# A nanobody against a clostridial WXG100 protein

The target is a WXG100 family protein from Clostridia, a substrate of type VII secretion. Its binding site spans two helical segments, with hydrophobic side chains among polar and charged ones.

Target sequence: MAIKSSPEVVRDMKSTIQKTVTSIQGIQQNVKGAMRSGASWNDAHGMQYQALMKRIAQLTQSPMATLIAAGPKLERLATALDRYGKVKF

Starting nanobody (VHH): QVQLQESGGGLVQAGGSLRLSCAASGTTSGIIGSGWYRQAPGKEREFVATITTGGGTVYADSVKGRFTISRDNAKNTVYLQMNSLKPEDTAVYYCAVHFLRNVIRDYWGQGTQVTVSS

This is the structural model for those sequences.
Amino acid sequence: MAIKSSPEVVRDMKSTIQKTVTSIQGIQQNVKGAMRSGASWNDAHGMQYQALMKRIAQLTQSPMATLIAAGPKLERLATALDRYGKVKF
Amino acid sequence: QVQLQESGGGLVQAGGSLRLSCAASGTTSGIIGSGWYRQAPGKEREFVATITTGGGTVYADSVKGRFTISRDNAKNTVYLQMNSLKPEDTAVYYCAVHFLRNVIRDYWGQGTQVTVSS
């Protein structure tokens, strides 16, 4: 199944979570910026644009919450693996 | 450095309700989420709920439908409304925060005791 050792898999998962959170935060910032830049565009198409940006921002919220909730579990696992004297994180 | 102060714990009968609060102060820049964990005597600390600064939430299965996490940006405060409490909800409840720079590391408050009697 896995080619990597268990400590390597945990380290990769921690890094993946961090990178993914950073990327989602970037999307949220870009959406906020686009909404500010488009604020003076207030005809019907501008209002559709604002609604789309708000919907995109809403879609990022549940995945972010899930990723953040995973952190303590992975930190505890990494600590347990380190106590076996086999892993550097 | 961030400082976290939990409050609102106490003794309540089964079926009752409590509302926990967590006030964050000090260095709070970069917080992207806040949450609640709990630990009963002799057991491992377990996840209860998380809320993001944008309002996204996730709950442990054991509390879904009974607990609600919320935040008040004006007061820098996160809440846990606990309804339909059961004796197995008895634990010390810890507030935690998560920073963007290292989301894996969390920071904890001192905890507040919740005791649910039969």
């Amino acid at each position: 199944m896995a080619i990597k050792s268990s400590p390597e898999v945990v380290r990769d998962m921690k890094s993946t979570i961090q990178k993914t959170v950073t990327s989602i935060q970037g999307i949220q910032q870009n959406v906020k910026g686009a909404m500010r830049s488009g604020a003076s565009w207030n005809d019907a198409h501008g209002m559709q644009y604002q609604a789309l940006m708000k919907r995109i921002a809403q879609l990022t919220q549940s995945p972010m919450a899930t990723l953040i909730a995973a952190g303590p579990k992975l930190e505890r696992l990494a600590t347990a693996l380190d106590r076996y004297g086999k892993v550097k994180f | 450095q961030v400082q976290l102060q939990e409050s609102g714990g106490g003794l309540v009968q089964a079926g009752g309700s409590l509302r926990l609060s967590c006030a964050a102060s000090g260095t709070t820049s970069g917080i992207i989420g806040s949450g609640w964990y709990r630990q009963a005597p002799g057991k491992e600390r377990e996840f209860v709920a998380t809320i993001t600064t944008g309002g996204g939430t996730v709950y442990a299965d054991s509390v879904k439908g009974r607990f609600t996490i919320s935040r008040d940006n004006a007061k820098n405060t996160v809440y846990l409304q606990m309804n339909s409490l059961k004796p197995e909800d008895t634990a010390v409840y810890y507030c935690a925060v998560h920073f963007l720079r290292n989301v894996i590391r969390d920071y904890w408050g001192q905890g507040t005791q919740v005791t649910v009697s039969s």

Numbering is sequential along each chain and follows no antibody scheme. At the start, the binder's CDR3 covers target residues from Lys14 to Gln25 and from Ile68 to Glu75. CDR2 lies along Gln61 to Ile68, CDR1 meets Ile68, and the framework reaches Ala69, Pro72 and Arg76.

All structures and binding effects described here are predicted, not measured. Each mutant is built on the current lead, the best design so far, and its replacements are kept only if it improves on that lead. Replaced residues always belong to the binder, and their contact partners to the target.

## G55P and N102S

Gly55 in CDR2 grazes the target's Gln61, and Asn102 in CDR3 grazes Gln18. Applied to the starting binder, G55P and N102S are predicted to be detrimental to binding.

The mutant has no reliable modelled position on the target, so contacts cannot explain the loss. Proline may forbid a backbone shape that glycine allows, though its effect is not isolated.

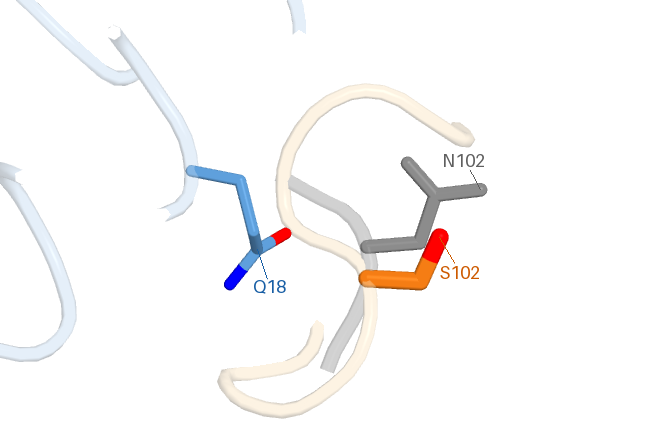
N102S beside target Gln18, with the old side chain in gray, the new one in orange and the target in blue. Here and below, any dashes link polar atoms that lie close in one sampled model; a bond that most other predictions lack is treated as absent in the text.

## H98F, L100V, V103I and I104F

In CDR3, His98 rests on the target's Ile68 and Pro72, Leu100 on Gln25, Val103 on Gln18, Val21 and Ile68, and Ile104 on Lys14, Ile17 and Glu75. The backbones of Leu100 and Val103 hydrogen-bond to Gln18. In simulations of the complex, this mutant is predicted to bind more favorably than the starting design, and it becomes the current lead.

Phe104 additionally reaches Gly71 and Leu74, while the other three largely preserve their contacts. The binder's Tyr37 and Thr50 gain hydrogen bonds to the target backbone at Ala69 and Ala65, respectively. A broad ring bridging both helical segments plausibly helps, but the credit belongs to the set.

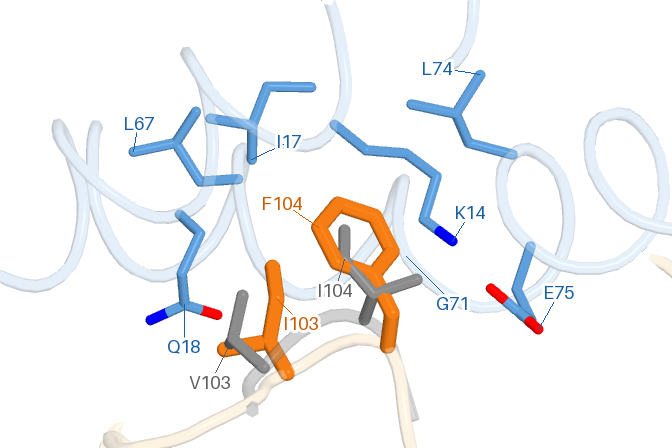
I104F and V103I with target Lys14, Ile17, Gln18, Gly71, Leu74 and Glu75.

## T52S and T57I

In CDR2, Thr52 hydrogen-bonds to the target's Gln61 and lies against Met64 and Ala65, while Thr57 only brushes Ala65. Grafting T52S and T57I onto the current lead is predicted to loosen its grip.

Ser52 keeps the packing but loses the hydrogen bond, although the binder's Gly54 backbone gains one to Gln61. Ile57 stays peripheral. Threonine's methyl group may help orient the hydroxyl at position 52.

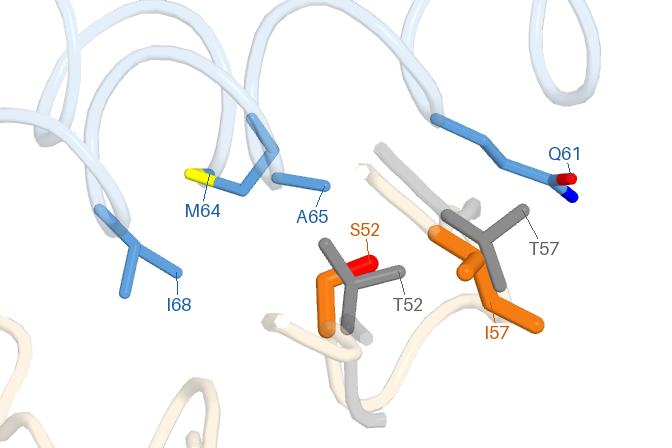
T52S and T57I with target Gln61, Met64, Ala65 and Ile68.

## I32M, T50W, I51W and R101A

Ile32 in CDR1 contacts the target's Met64 and Ile68. Thr50 in CDR2 bonds to the Ala65 backbone and touches Ile68 and Ala69, while Ile51 skims Ile68 and Arg101 in CDR3 skims Gln18. Together, the replacements are predicted to be highly detrimental to binding.

No dependable bound arrangement emerges. Two adjacent tryptophans may be too bulky so close to the helix.

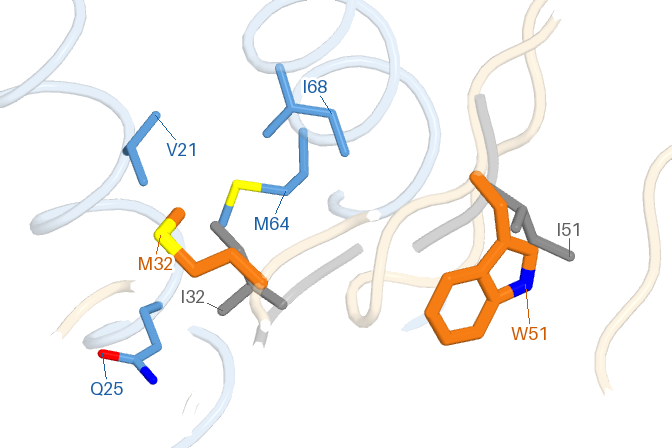
I32M and I51W, laid onto the earlier design's pose, with target Val21, Gln25, Met64 and Ile68.

## T50L, G56S, V58A and F104M

In CDR2, Thr50 bonds to the target's Ala65 backbone, Gly56 grazes Gln61 and Ala65, and Val58 covers Ala65 and Thr66. Phe104 bridges the helical segments. In simulations, this mutant is predicted to bind far less favorably than the current lead.

Leu50 cannot make the hydrogen bond, Ala58 has no lasting contact, and Met104 misses Leu74 and Glu75. The framework also loses Tyr37's bond to Ala69 and Trp108's contact with Pro72. These losses probably outweigh Ser56's closer contact with Gln61.

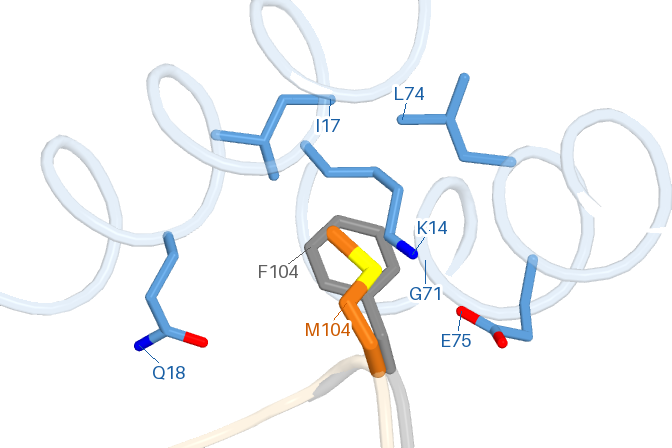
F104M with target Lys14, Ile17, Gly71, Leu74 and Glu75.

## G33M and S34T

Gly33 and Ser34 in CDR1 both make marginal contact with the target's Ile68. Adding G33M and S34T to the current lead is expected to loosen its grip greatly.

The mutant cannot be placed with confidence. Both replacements add bulk, perhaps where the binder must leave room for Ile68.

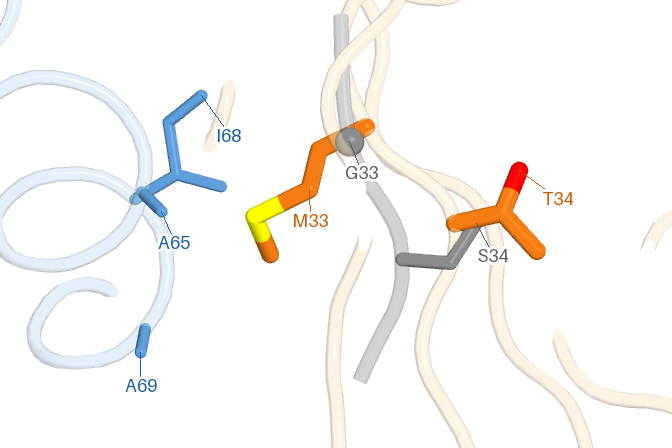
G33M and S34T with target Ala65, Ile68 and Ala69.

## T57S and D106P

Thr57 brushes the target's Ala65, and Asp106 in CDR3 has no stable contact in the current lead. Applied to this binder, the pair is predicted to be beneficial for binding, and both replacements are carried forward.

Pro106 settles against the target's Pro72, while Ser57 only skims Ser62 and Ala65. A nonpolar ring should suit Pro72 better than a carboxylate and may stiffen CDR3, although a contribution from Ser57 cannot be excluded.

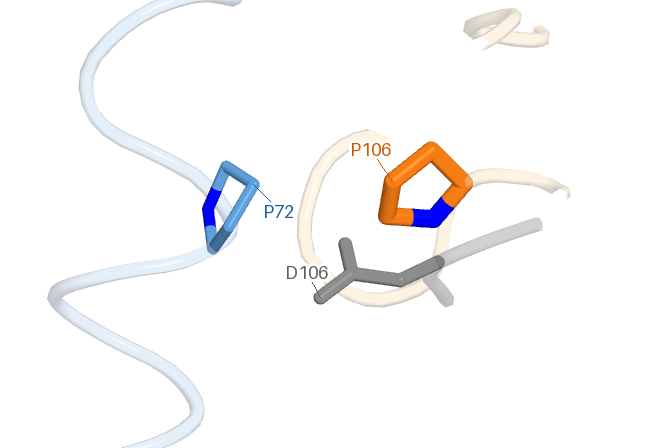
D106P beside target Pro72.

## T50S, G54D, V58I and R105S

Thr50 touches the target's Ile68 and Ala69 besides bonding to Ala65. Gly54 grazes Gln61, Val58 covers Ala65 and Thr66, and Arg105 in CDR3 leans on Glu75. The mutant is computed to bind less favorably than the current lead.

Ser50 keeps the bond but sheds the packing, Ser105 leaves Glu75, and Ile58 retains valine's partners. Asp54 gains hydrogen bonds to the target's Gln28 and Gln61 and a salt bridge to its Lys32. These apparently fail to offset the losses, which include bonds from binder Thr52 to Gln61 and binder Arg45 to Arg76.

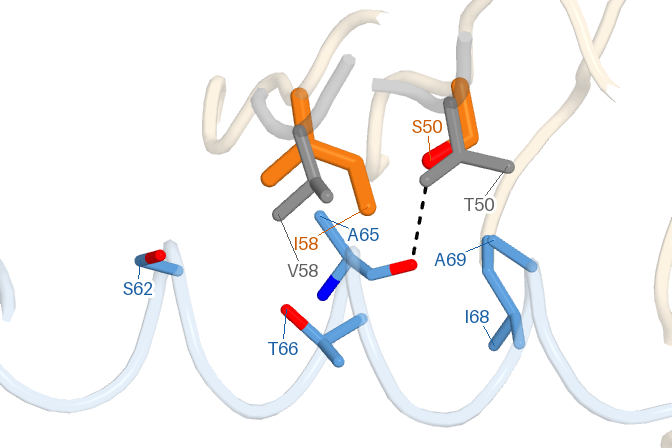
V58I and T50S with target Ala65, Thr66, Ile68 and Ala69.

## V58W and P106Y

Val58 sits on the target's Ala65 and Thr66, and Pro106 on Pro72. Grafting both aromatic replacements onto the current lead loosens its predicted grip.

Trp58 finds no new partner. Tyr106 spreads over Gly71, Pro72 and Glu75, but binder Phe104 loses Glu75 and binder Ile32 loses Ile68. The larger rings may displace neighboring contacts, and any rigidity from proline is gone.

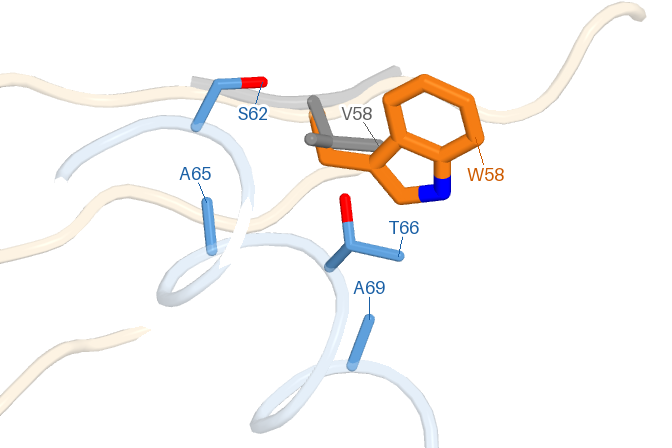
V58W with target Ser62, Ala65, Thr66 and Ala69.

## G33M, I51V, G56F and F104E

Gly33 and Ile51 skim the target's Ile68, and Gly56 skims Gln61, Ser62 and Ala65. Phe104 lies against Lys14, Ile17, Gly71, Leu74 and Glu75. This combination is predicted to be strongly detrimental to binding.

The modelled complex is too uncertain to read. Glu104 would bring negative charge to a partly hydrophobic patch beside Glu75, and Met33 may again crowd the interface.

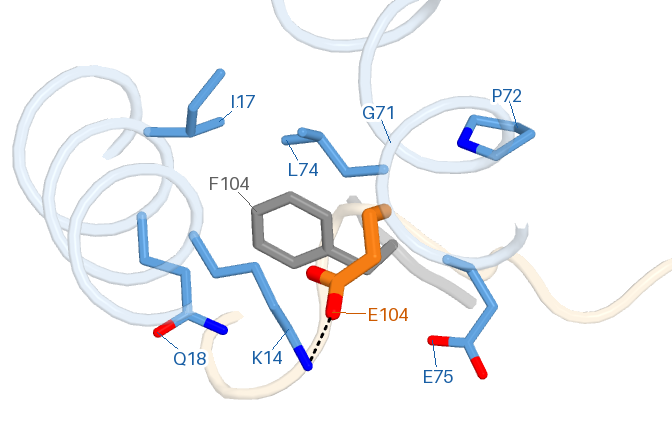
F104E with target Lys14, Ile17, Gly71, Leu74 and Glu75.

## V58K and N102T

Val58 contacts the target's Ala65 and Thr66, while Asn102 lightly touches Gln18. In simulations, the mutant is predicted to bind more favorably than the current lead and takes its place.

Lys58 keeps both partners, presumably through its aliphatic stem, and Thr102 makes no persistent contact. Binder Ile103 gains packing with Ile17 and Gln18, giving up Ile68 and its backbone bond to Gln18. No new salt bridge appears, and the contacts do not clearly explain the gain.

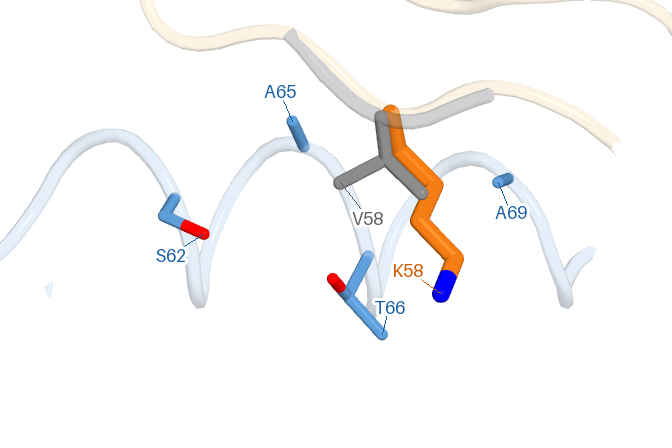
V58K with target Ser62, Ala65, Thr66 and Ala69.

## G33R and F98W

Gly33 just reaches the target's Ile68, and Phe98 rests on Ile68 and Pro72. Introducing G33R and F98W is predicted to weaken the current lead's grip severely.

No trustworthy placement results, as with both earlier mutants that give position 33 a side chain. Crowding near Ile68 is a reasonable inference, and Trp98 could add to it.

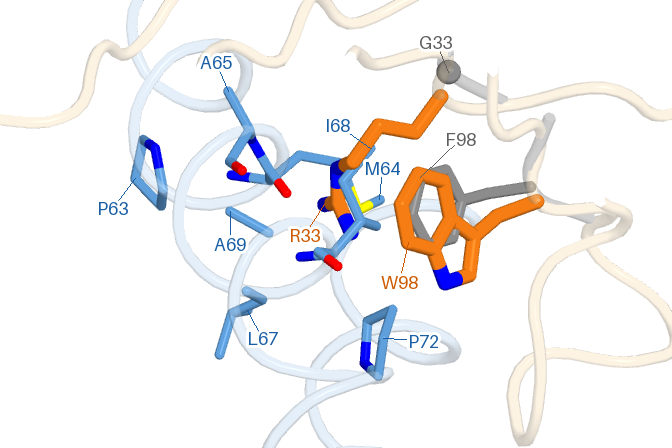
F98W and G33R, laid onto the earlier design's pose, with target Met64, Ala65, Ile68, Ala69 and Pro72.

## T52I and G56V

Thr52 bonds to the target's Gln61 and touches Met64 and Ala65, while Gly56 lies at the fringe of Gln61, Ser62 and Ala65. Applied to this binder, the pair is predicted to be detrimental to binding.

Ile52 contacts Gln61, Met64, Ala65 and Ile68, and Val56 meets Gln61. However, position 52 loses its hydrogen bond, and binder Thr50 loses both its Ala65 bond and its Ile68 contact. Extra nonpolar surface seems a poor exchange for these bonds.

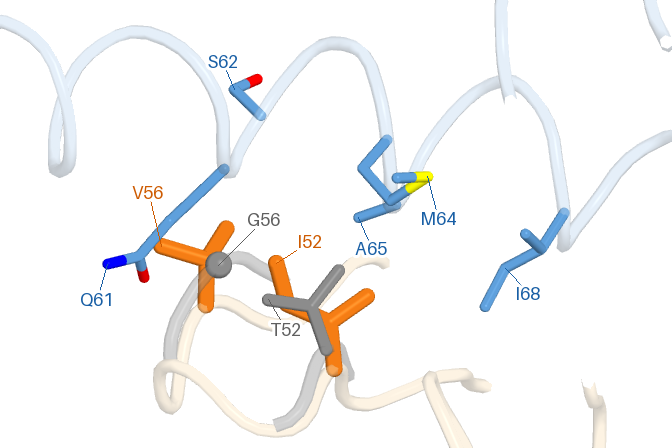
T52I and G56V with target Gln61, Ser62, Met64, Ala65 and Ile68.

## V100E and F104V

Val100 touches the target's Val21 and Gln25 and bonds through its backbone to Gln18. Phe104 now covers Lys14, Ile17, Gly71 and Glu75. In the modelled complex, this mutant is predicted to bind far less favorably than the current lead.

Glu100 keeps the backbone bond but trades its packing for a hydrogen bond to Gln25. Val104 reaches only Lys14 and Gly71. Lost hydrophobic contact with Ile17 and Val21 is a likely cause, perhaps compounded by binder Arg105 approaching the like-charged target Lys14.

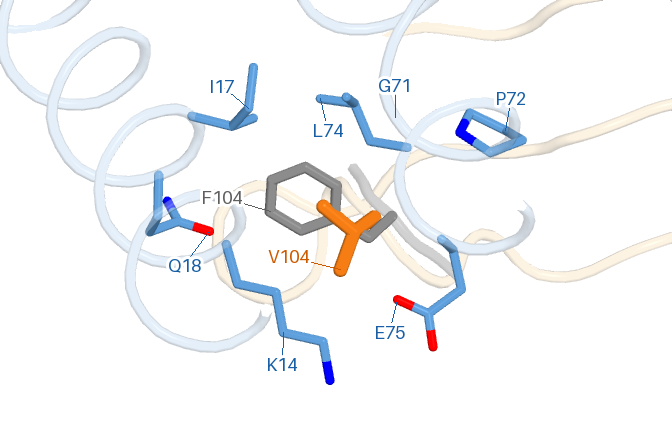
F104V with target Lys14, Ile17, Gly71 and Glu75.

## F104N and R105K

Phe104 stretches from the target's Lys14 and Ile17 to Gly71 and Glu75, and Arg105 also meets Glu75. Grafting F104N and R105K onto the current lead is expected to loosen its grip.

Asn104 keeps Gly71 and hydrogen-bonds to Glu75 but lets go of Lys14 and Ile17. Lys105 stays on Glu75. The new bond probably cannot replace a bridge between the helical segments.

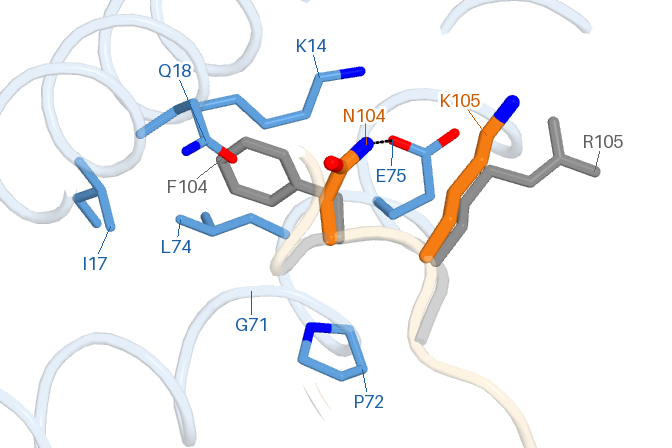
F104N and R105K with target Lys14, Ile17, Gly71 and Glu75.

## I51F and R105K

Ile51 grazes the target's Ile68, and Arg105 lies along Glu75. These replacements are predicted to be detrimental to binding.

Lys105 forms a salt bridge with Glu75, but Phe51 has no stable partner. Its binder neighbors Thr50 and Thr52 lose their hydrogen bonds to Ala65 and Gln61, suggesting that the bulkier ring shifts CDR2.

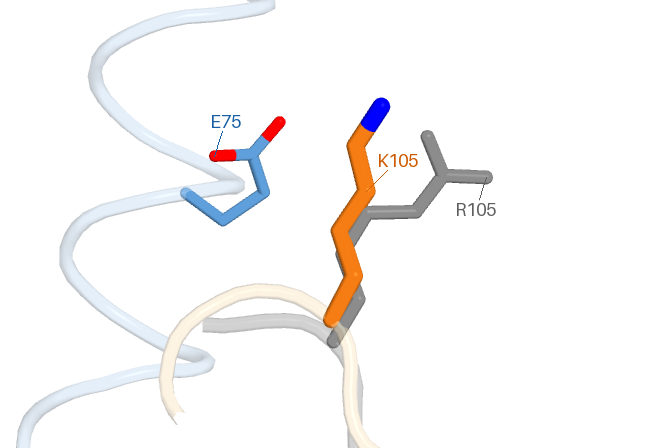
R105K beside target Glu75.

## T52L and F104Y

Thr52 bonds to the target's Gln61 next to Met64 and Ala65, and Phe104 contacts Lys14, Ile17, Gly71 and Glu75. In simulations, the mutant is predicted to bind less favorably than the current lead.

Tyr104 keeps those contacts, adds Leu74 and bonds to the Lys14 backbone. Leu52 packs more widely, but binder positions 50 and 52 lose their hydrogen bonds, as with Ile52. A backbone bond to Gln61 also moves from binder Gly54 to Gly56. The cost may therefore lie in CDR2, and tyrosine's own effect is unresolved.

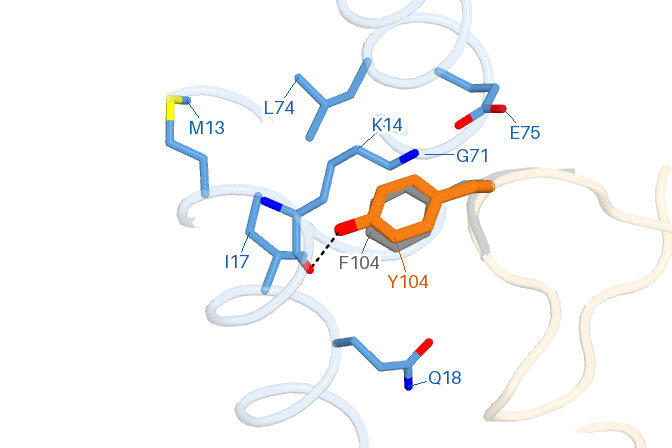
F104Y with target Lys14, Ile17, Gly71, Leu74 and Glu75.

## I32Q, T52Y, F98L and R105D

Ile32 lightly touches the target's Val21, Gln25, Met64 and Ile68. Thr52 bonds to Gln61, Phe98 covers Ile68 and Pro72, and Arg105 meets Glu75. Grafting this set onto the current lead is predicted to loosen its grip greatly.

The binder's position is too uncertain to assign contacts. Tyr52 could crowd the helix, and Asp105 could repel Glu75.

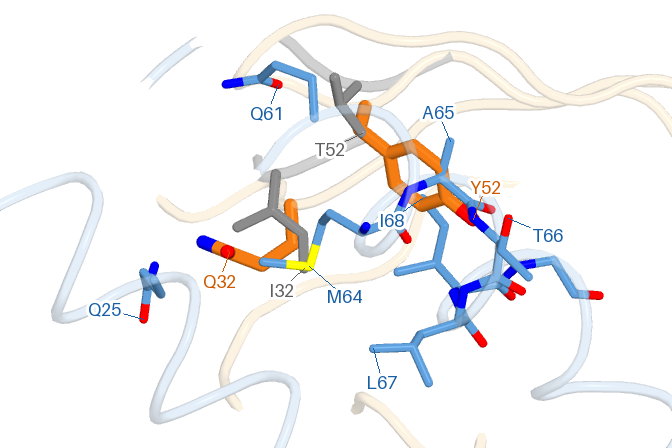
T52Y and I32Q, laid onto the earlier design's pose, with target Gln25, Gln61, Met64, Ala65 and Ile68.

## The resulting design

The best design carries T57S, V58K, H98F, L100V, N102T, V103I, I104F and D106P. It is predicted to bind far better than the start, with a confidently modelled interface.

Final sequence: QVQLQESGGGLVQAGGSLRLSCAASGTTSGIIGSGWYRQAPGKEREFVATITTGGGSKYADSVKGRFTISRDNAKNTVYLQMNSLKPEDTAVYYCAVFFVRTIFRPYWGQGTQVTVSS

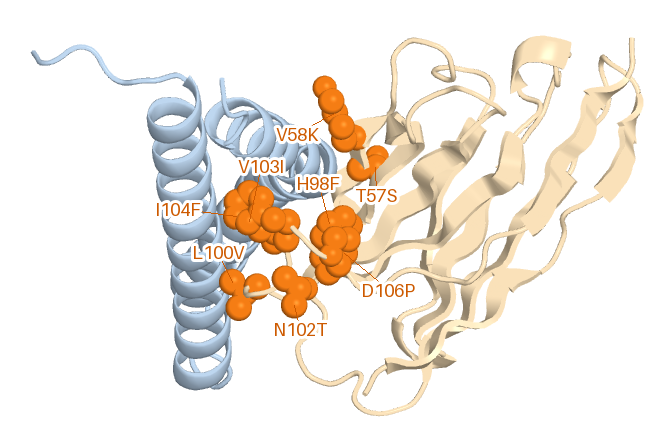
The whole final complex, with the target in pale blue, the binder in pale orange and side chains that differ from the start as orange spheres.

## What this target wants from a binder

Every mutant combines replacements, so preferences at single positions are inferences. The predictions favor a hydrophobic CDR3 face across both helical segments. An aromatic ring at binder position 104 links the target's Lys14 and Ile17 to Gly71 and Glu75. Aliphatic Val100 and Ile103 cover Val21, with the Val100 backbone bonding to Gln18. Phe98 covers Ile68 and joins Pro106 on Pro72, while Arg105 lies against Glu75.

In CDR2, the predictions favor threonine at 50 and 52, where it combines compact packing with hydrogen bonds to the target's Ala65 backbone and Gln61. Lysine at 58 suits Ala65 and Thr66. The modelled framework contacts also look worth preserving: binder Tyr37, Phe47 and Trp108 around target Ala69 and Pro72, and the Arg45 backbone bonded to target Arg76.

The predictions disfavor designs that add a side chain at binder position 33, add bulk at 50 to 52 or at 56, or put a small or acidic residue at 104. They also argue against gaining a salt bridge or wider packing at the expense of the threonines' hydrogen bonds.